# Mutating an antibody against a Bacteroidales DUF4160 protein

The target was a DUF4160 domain-containing protein from Bacteroidales.

Target sequence: MGQIAFLRMFMLVSVPTDVNDNRRHLHVFRKGGRHLHSAAKIWIEKNGEPCVEIAESTLSAKENNLLVEAIRRHWNFINDQITKTFNGEKTMVKNIEK

Starting antibody Fv, numbered sequentially along each chain: VH: QVQLQESGPGLVKPSETLSLTCTVSGFSLTNYGLHWVRQAPGKGLEWLGVITTYGITRYNTPFTSRLTISVDTSKNQFSLKLSSVTAADTAVYYCARLAPPSDAHWGQGTLVTVSS VL: EIVLTQSPDFQSVTPKEKVTITCRASQHVGGYLHWYQQKPDQSPKLLIKHANQLQSGIPSRFSGSGSGTDFTLTINSLEAEDAATYYCQQNSVRSITFGQGTKLEIK

A model of the two together, with the target as the first chain:
Amino acid sequence: MGQIAFLRMFMLVSVPTDVNDNRRHLHVFRKGGRHLHSAAKIWIEKNGEPCVEIAESTLSAKENNLLVEAIRRHWNFINDQITKTFNGEKTMVKNIEK
Amino acid sequence: QVQLQESGPGLVKPSETLSLTCTVSGFSLTNYGLHWVRQAPGKGLEWLGVITTYGITRYNTPFTSRLTISVDTSKNQFSLKLSSVTAADTAVYYCARLAPPSDAHWGQGTLVTVSS
Amino acid sequence: EIVLTQSPDFQSVTPKEKVTITCRASQHVGGYLHWYQQKPDQSPKLLIKHANQLQSGIPSRFSGSGSGTDFTLTINSLEAEDAATYYCQQNSVRSITFGQGTKLEIK
Repeated sequence: MGQIAFLRMFMLVSVPTDVNDNRRHLHVFRKGGRHLHSAAKIWIEKNGEPCVEIAESTLSAKENNLLVEAIRRHWNFINDQITKTFNGEKTMVKNIEK
Repeated sequence: QVQLQESGPGLVKPSETLSLTCTVSGFSLTNYGLHWVRQAPGKGLEWLGVITTYGITRYNTPFTSRLTISVDTSKNQFSLKLSSVTAADTAVYYCARLAPPSDAHWGQGTLVTVSS
Repeated sequence: EIVLTQSPDFQSVTPKEKVTITCRASQHVGGYLHWYQQKPDQSPKLLIKHANQLQSGIPSRFSGSGSGTDFTLTINSLEAEDAATYYCQQNSVRSITFGQGTKLEIK
């Protein structure tokens, strides 16, 4: 699992085995639970330009907004970590609350 | 110092399996995966595939049925096997740690000729 | 698959002149476009990453520009040792591709 960031009770992950999905995104998991299914999928670009938007989510509107704003603040770091997963490199994990 | 060195037979007969080894040093296999790239004589670079730090392989589409990439972490060795070769598989084969975001490192390359 | 098309395929150049090589991507690659130099019988060497970031140890006469689909490698005041083949490479997506190459020779 390509863990990239955490925010409070959430862990943000780039999954290296997502085939046929060329649009960059993150999966969000709740900490302390089994990682059976992500609680949200969040796009981080559109046509190669920064664009953070919810693809799918079971989270509240408040939780979605918190995640989107944190991802925007740390966009360059997150995007670089996703590139690392494409190259097969180990990711670094960063707290993105601030 | 990062070092990558390809090795294997320089001549392979048609229909047989091309088998290469890449021996690595100077970096942790837990942090970097390994790519294979080839270059036919006088032609450009062609990405073959990668084995990631998570042990997952991804292959360039034309090679999915013939290519196997593997790793033996106890020997610091990566392997490439390409089955059912033809003259079109004659090339210099490189193992590489491709960057970005970090630096790129390439082996010296090894020529494999597919000929009767 | 993202196809990278370089131009020109070949160029014969006088020393000290400015050289421009282009790379066009079939889809947006953002800034995930990188440039390599390959001299005869040598492995490729990374010159520029992320379109415009010069690698340590690479002479400042090399520069890169562009974003999205259109990218340029510039050699300002060509030197004899710059005779080589140049490749662009993208990793915007999981399937890595290289341009077909641009061969530079010295007149």

Every structure and effect described here came from a model's prediction and scoring of the interface, not from measurement.

## 1. Heavy-chain 100 and light-chain 92

Heavy-chain P to S at position 100, together with light-chain S to N at position 92, was predicted to strengthen binding. In CDR-H3, proline had made a backbone hydrogen bond to target N87. Serine packed against N87 and hydrogen-bonded to target E89, whose carboxylate suits a hydroxyl partner.

In CDR-L3, S92 had only grazed the target, whereas N92 made a backbone hydrogen bond to target R24. Either mutation could have supplied the gain, and both entered the reference, the best design so far.

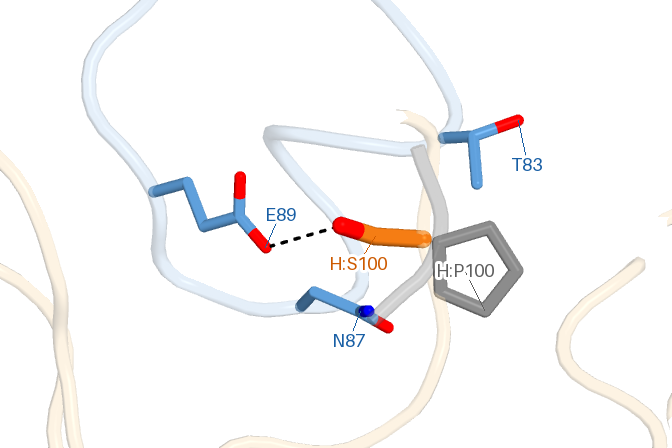
Heavy-chain P to S at position 100 near target T83, N87 and E89, with the old side chain gray, the new one orange and target residues blue. Here and below, any dashes link polar atoms that lie close in one sampled model; some don't hold up in repeat predictions, and the text doesn't count them.

## 2. Heavy-chain 32

With heavy-chain Y to D at position 32, predicted affinity fell sharply. This CDR-H1 tyrosine had rested against target E89, where aspartate would replace a broad ring with a repelling charge. The variant could not be placed reliably, so that explanation remained an inference.

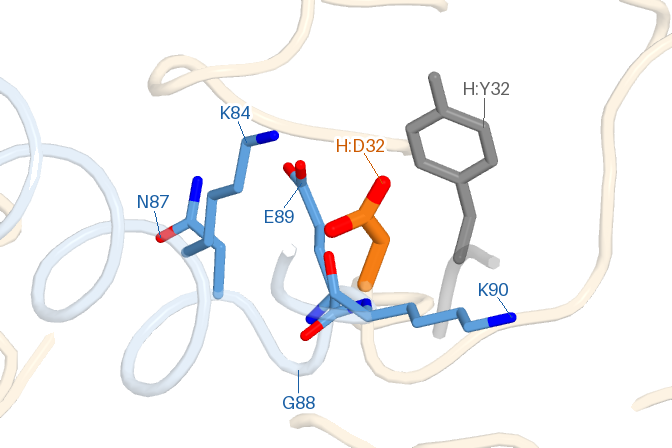
Heavy-chain Y to D at position 32, overlaid on the reference pose near target K84 and N87 to K90.

## 3. Heavy-chain 32

Heavy-chain Y to G at position 32 was predicted to bind far worse. Again, no dependable pose emerged. Since glycine has no charge, repulsion from target E89 could not explain both results, and loss of the ring's packing was the likelier shared cause.

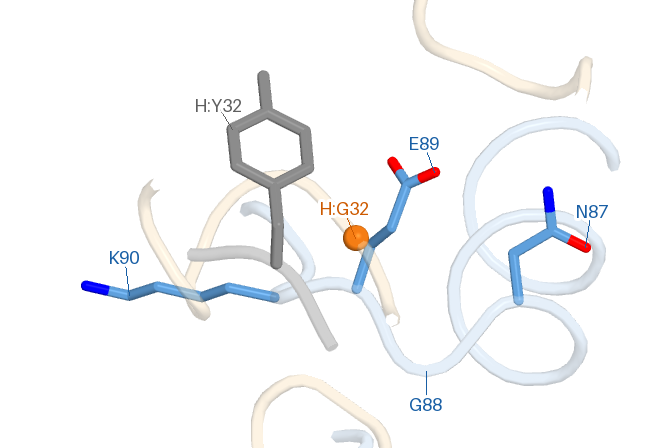
Heavy-chain Y to G at position 32, overlaid on the reference pose near target N87 to K90.

## 4. Heavy-chain 98 and light-chain 28

Combining heavy-chain L to H at position 98 with light-chain H to F at position 28 was predicted to destabilize the complex severely. The backbone of L98 in CDR-H3 had bonded to target N87. H28 in CDR-L1 had touched target N47 and hydrogen-bonded to its backbone, a bond phenylalanine's ring cannot make. With two mutations and an uncertain pose, neither could be singled out.

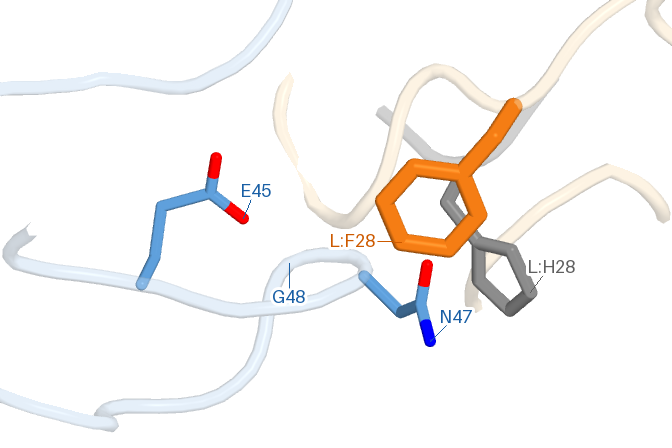
Light-chain H to F at position 28 beside target E45, N47 and G48.

## 5. Heavy-chain 53 and light-chain 94

Heavy-chain T to I at position 53, paired with light-chain R to S at position 94, was predicted to boost binding. In CDR-H2, isoleucine kept threonine's backbone hydrogen bond with target G88 and extended its packing from target E89 to K90. Both charged residues have hydrocarbon stems that can suit a nonpolar neighbor.

Light-chain R94 had leaned on target V19, while serine found no consistent partner in this variant. The pair joined the reference, their separate effects unknown.

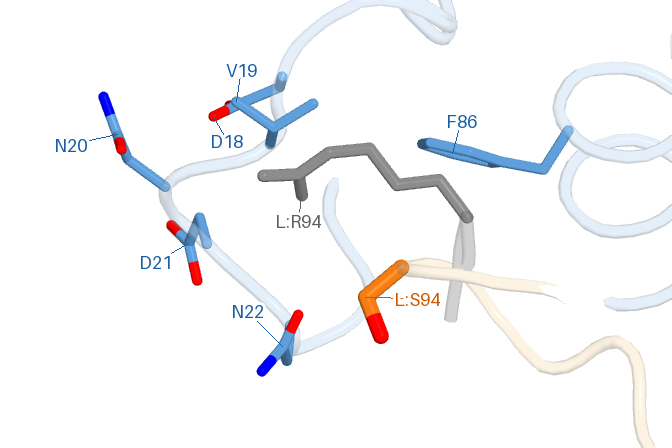
Light-chain R to S at position 94 near target D18 to N22 and F86.

## 6. Heavy-chain 32

Heavy-chain Y to R at position 32 was predicted to weaken binding. Arginine preserved the packing against target E89 and even added a salt bridge to it. Alongside the aspartate and glycine results, this suggested that tyrosine's flat ring mattered more than complementary charge.

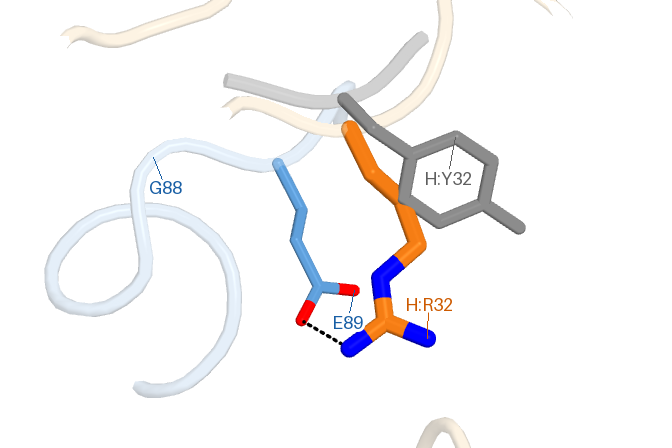
Heavy-chain Y to R at position 32 beside target G88 and E89.

## 7. Heavy-chain 52

Predicted affinity rose with heavy-chain T to D at position 52. Both residues lay against target G88, and the contact changes came elsewhere. Heavy-chain R58 gained a hydrogen bond to the target T85 backbone, while heavy-chain S100 traded its target N87 packing and E89 bond for a backbone bond to N87. Aspartate's charge may have helped orient R58, its CDR-H2 neighbor. The mutation was carried forward.

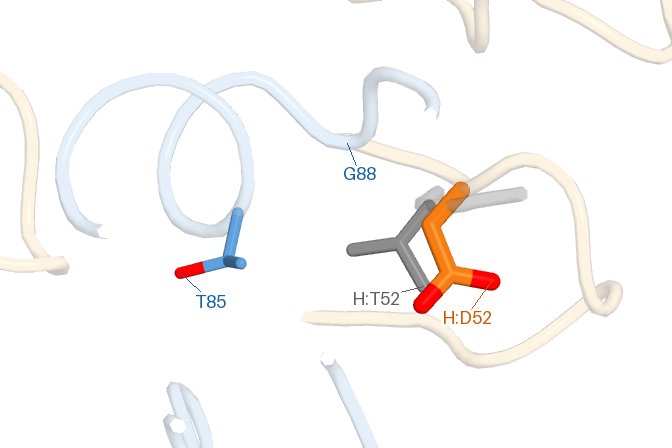
Heavy-chain T to D at position 52 beside target T85 and G88.

## 8. Heavy-chain 52

Heavy-chain D to Q at position 52 was predicted to diminish binding greatly. Glutamine still met target G88, but heavy-chain R58 lost its bond to target T85, and heavy-chain S100 reverted to its earlier contacts. Glutamine is neutral and longer than threonine or aspartate, so both charge and fit may have suffered.

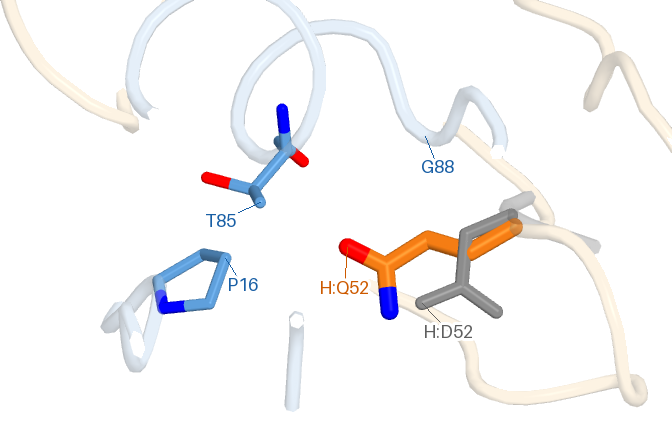
Heavy-chain D to Q at position 52 near target P16, T85 and G88.

## 9. Heavy-chain 101

Heavy-chain P to V at position 101 was predicted to stabilize the complex. Proline had packed against target K84, and valine reached target D80 as well. Around target N87, side-chain hydrogen bonds from heavy-chain H35 and S100 replaced backbone bonds from heavy-chain A99 and S100. Removing proline's constraint plausibly let CDR-H3 settle more comfortably. This variant became the reference.

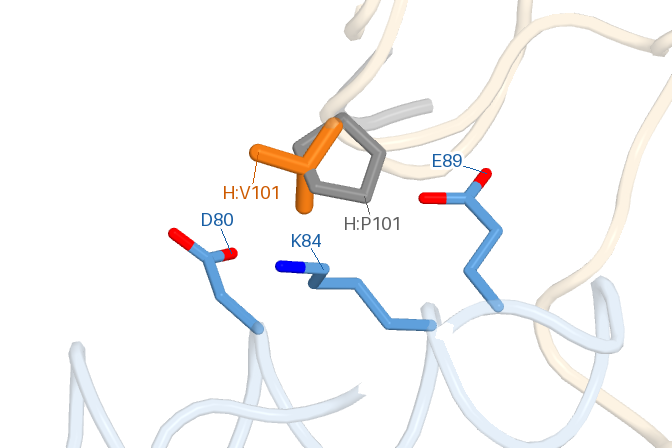
Heavy-chain P to V at position 101 near target D80, K84 and E89.

## 10. Heavy-chain 53

The variant with heavy-chain I to A at position 53 was predicted to bind worse. Alanine retained the contacts with target G88, E89 and K90, but presumably covered less surface. Heavy-chain R58 also stopped packing against target T17 and F86, and new contacts from heavy-chain Y54 to target K90 and T91 apparently did not compensate.

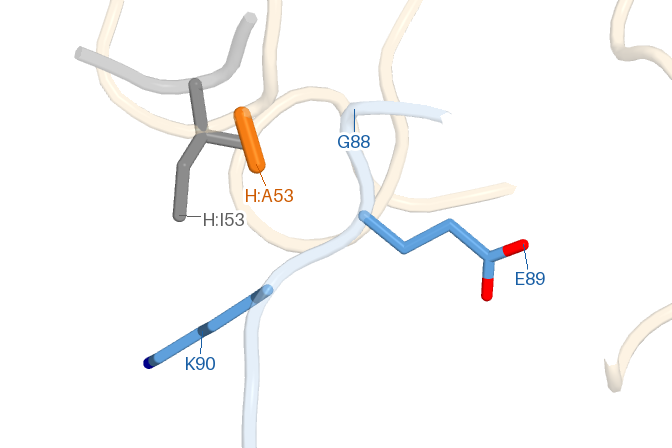
Heavy-chain I to A at position 53 beside target G88, E89 and K90.

## 11. Heavy-chain 58 and light-chain 93

After heavy-chain R to S at position 58 and light-chain V to A at position 93, predicted affinity fell. Arginine had stretched across target P16, T17 and F86 and hydrogen-bonded to the T85 and F86 backbones. The much shorter serine held none of these contacts. Light-chain position 93 only brushed target N22 and F86 either way, making arginine's loss the likelier cause, though it was not tested alone.

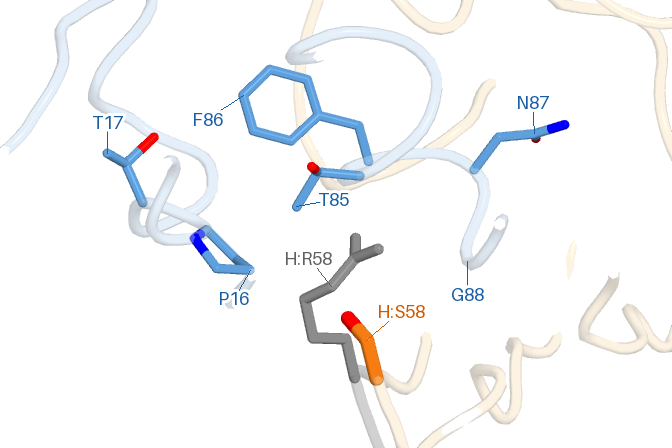
Heavy-chain R to S at position 58 near target P16, T17 and T85 to G88.

## 12. Light-chain 91 and 92

Two light-chain mutations, N to H at position 91 and N to S at position 92, were together predicted to weaken binding. Histidine exchanged asparagine's hydrogen bond to target N87 for packing against F86 and N87 and a backbone bond to target R24. Serine kept position 92's backbone bond to R24 but lost the side-chain one. Light-chain Y32 also shed bonds to target N79 and D80, suggesting that added packing could not replace this polar network.

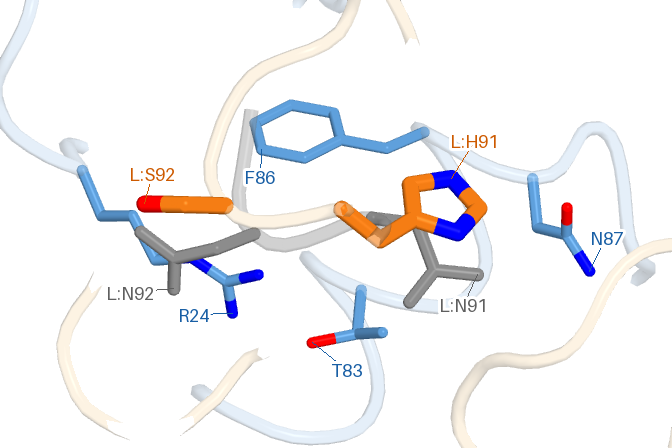
Light-chain N to H at position 91 and N to S at position 92 near target R24, T83, F86 and N87.

## 13. Light-chain 93

Light-chain V to K at position 93 left predicted affinity essentially unchanged. Where valine had hardly reached the target, lysine lay against target N22 and hydrogen-bonded to its backbone. Light-chain Q27 lost its own bond to N22, however, perhaps cancelling the gain. The reference kept valine.

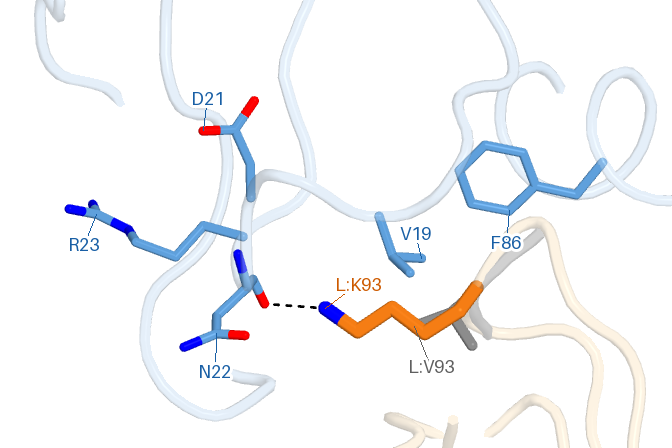
Light-chain V to K at position 93 near target V19, D21 to R23 and F86.

## 14. Heavy-chain 100

Heavy-chain S to Q at position 100 was predicted to bind much worse. Glutamine touched target T83, N87 and E89 and still hydrogen-bonded to N87, but lost serine's bond to E89. Heavy-chain H35 also lost a bond to N87, and heavy-chain I53 and V101 lost packing against target E89 and D80, respectively. The longer side chain probably crowded a spot that suited serine.

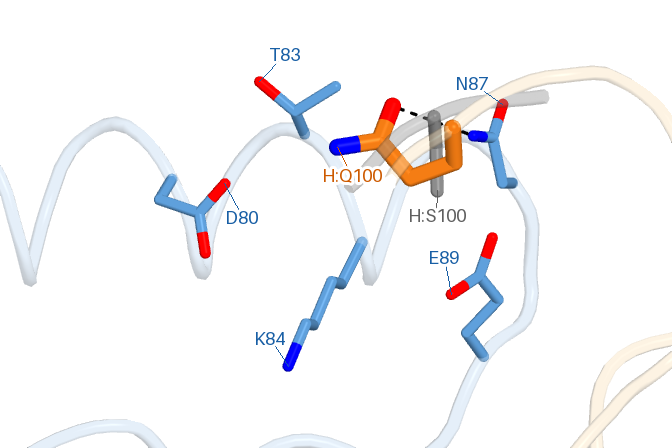
Heavy-chain S to Q at position 100 among target D80, T83, K84, N87 and E89.

## 15. Heavy-chain 54

Heavy-chain Y to G at position 54 was predicted to diminish binding. Tyrosine had merely skimmed target M1, so losing that contact explained little. Glycine may instead have loosened CDR-H2, with wider effects: heavy-chain H35 and S100 lost hydrogen bonds to target N87.

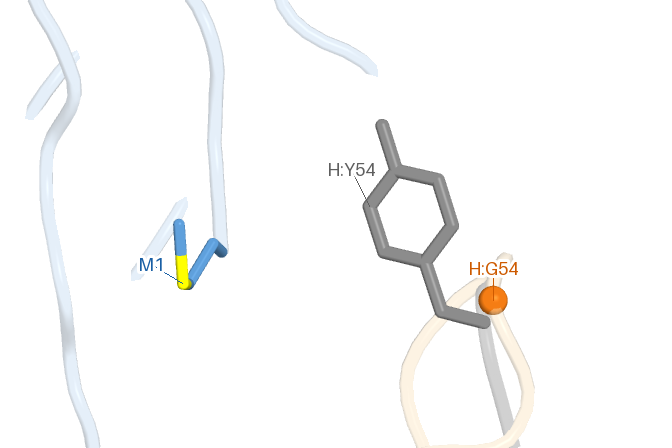
Heavy-chain Y to G at position 54 near target M1.

## 16. Heavy-chain 101

Heavy-chain V to H at position 101 was predicted to destabilize the complex. Like valine, histidine packed against target D80 and K84. However, heavy-chain H35 lost a bond to target N87, and light-chain Y32 lost its bonds to the target N79 and D80 backbones. The larger ring may have shifted how the antibody sat on this helix.

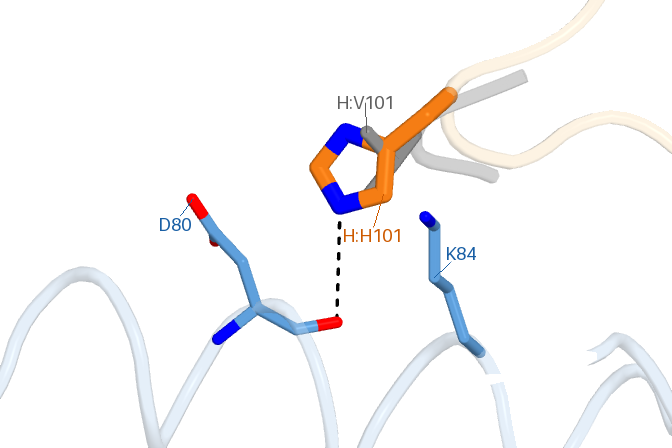
Heavy-chain V to H at position 101 beside target D80 and K84.

## What the predictions favored

Variant 9 was the best overall and was predicted to bind far better than the start, with a confidently modelled interface. It carried heavy-chain D52, I53, S100 and V101, plus light-chain N92 and S94.

Final sequence: VH: QVQLQESGPGLVKPSETLSLTCTVSGFSLTNYGLHWVRQAPGKGLEWLGVIDIYGITRYNTPFTSRLTISVDTSKNQFSLKLSSVTAADTAVYYCARLASVSDAHWGQGTLVTVSS VL: EIVLTQSPDFQSVTPKEKVTITCRASQHVGGYLHWYQQKPDQSPKLLIKHANQLQSGIPSRFSGSGSGTDFTLTINSLEAEDAATYYCQQNNVSSITFGQGTKLEIK

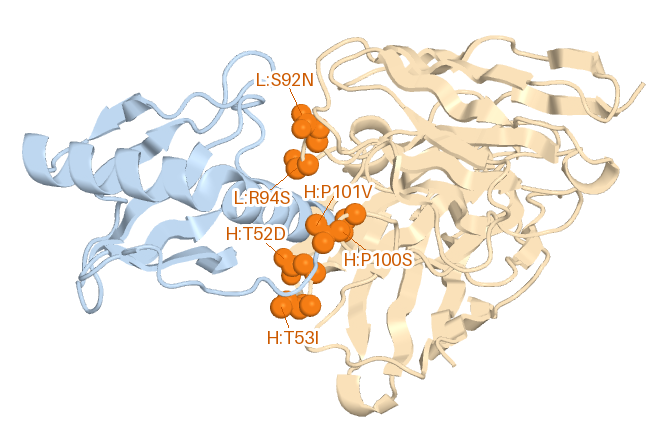
The final complex, with the target pale blue, the antibody pale orange and side chains that differ from the start as orange spheres.

The predictions favored a grip on target N87 to K90, where a helix gave way to a loop. Heavy-chain N31, G33 and I53 paired with that loop backbone to backbone, while heavy-chain H35 and S100 and light-chain N91 hydrogen-bonded to N87. Alongside, light-chain Y32 held target N79 and D80, and light-chain N92 held target R24.

On the heavy chain, the preferred side chains were an aromatic tyrosine at 32, a short acid at 52, branched hydrophobic residues at 53 and 101, and a small hydrogen-bond donor at 100. Paired mutations gave more tentative support to heavy-chain arginine at 58 and light-chain asparagines at 91 and 92.

The predictions argued against replacing heavy-chain Y32, trimming heavy-chain 53 or 54, or adding bulk at heavy-chain 52, 100 or 101. They also disfavored new contacts that came at the expense of the hydrogen-bond network around target N87.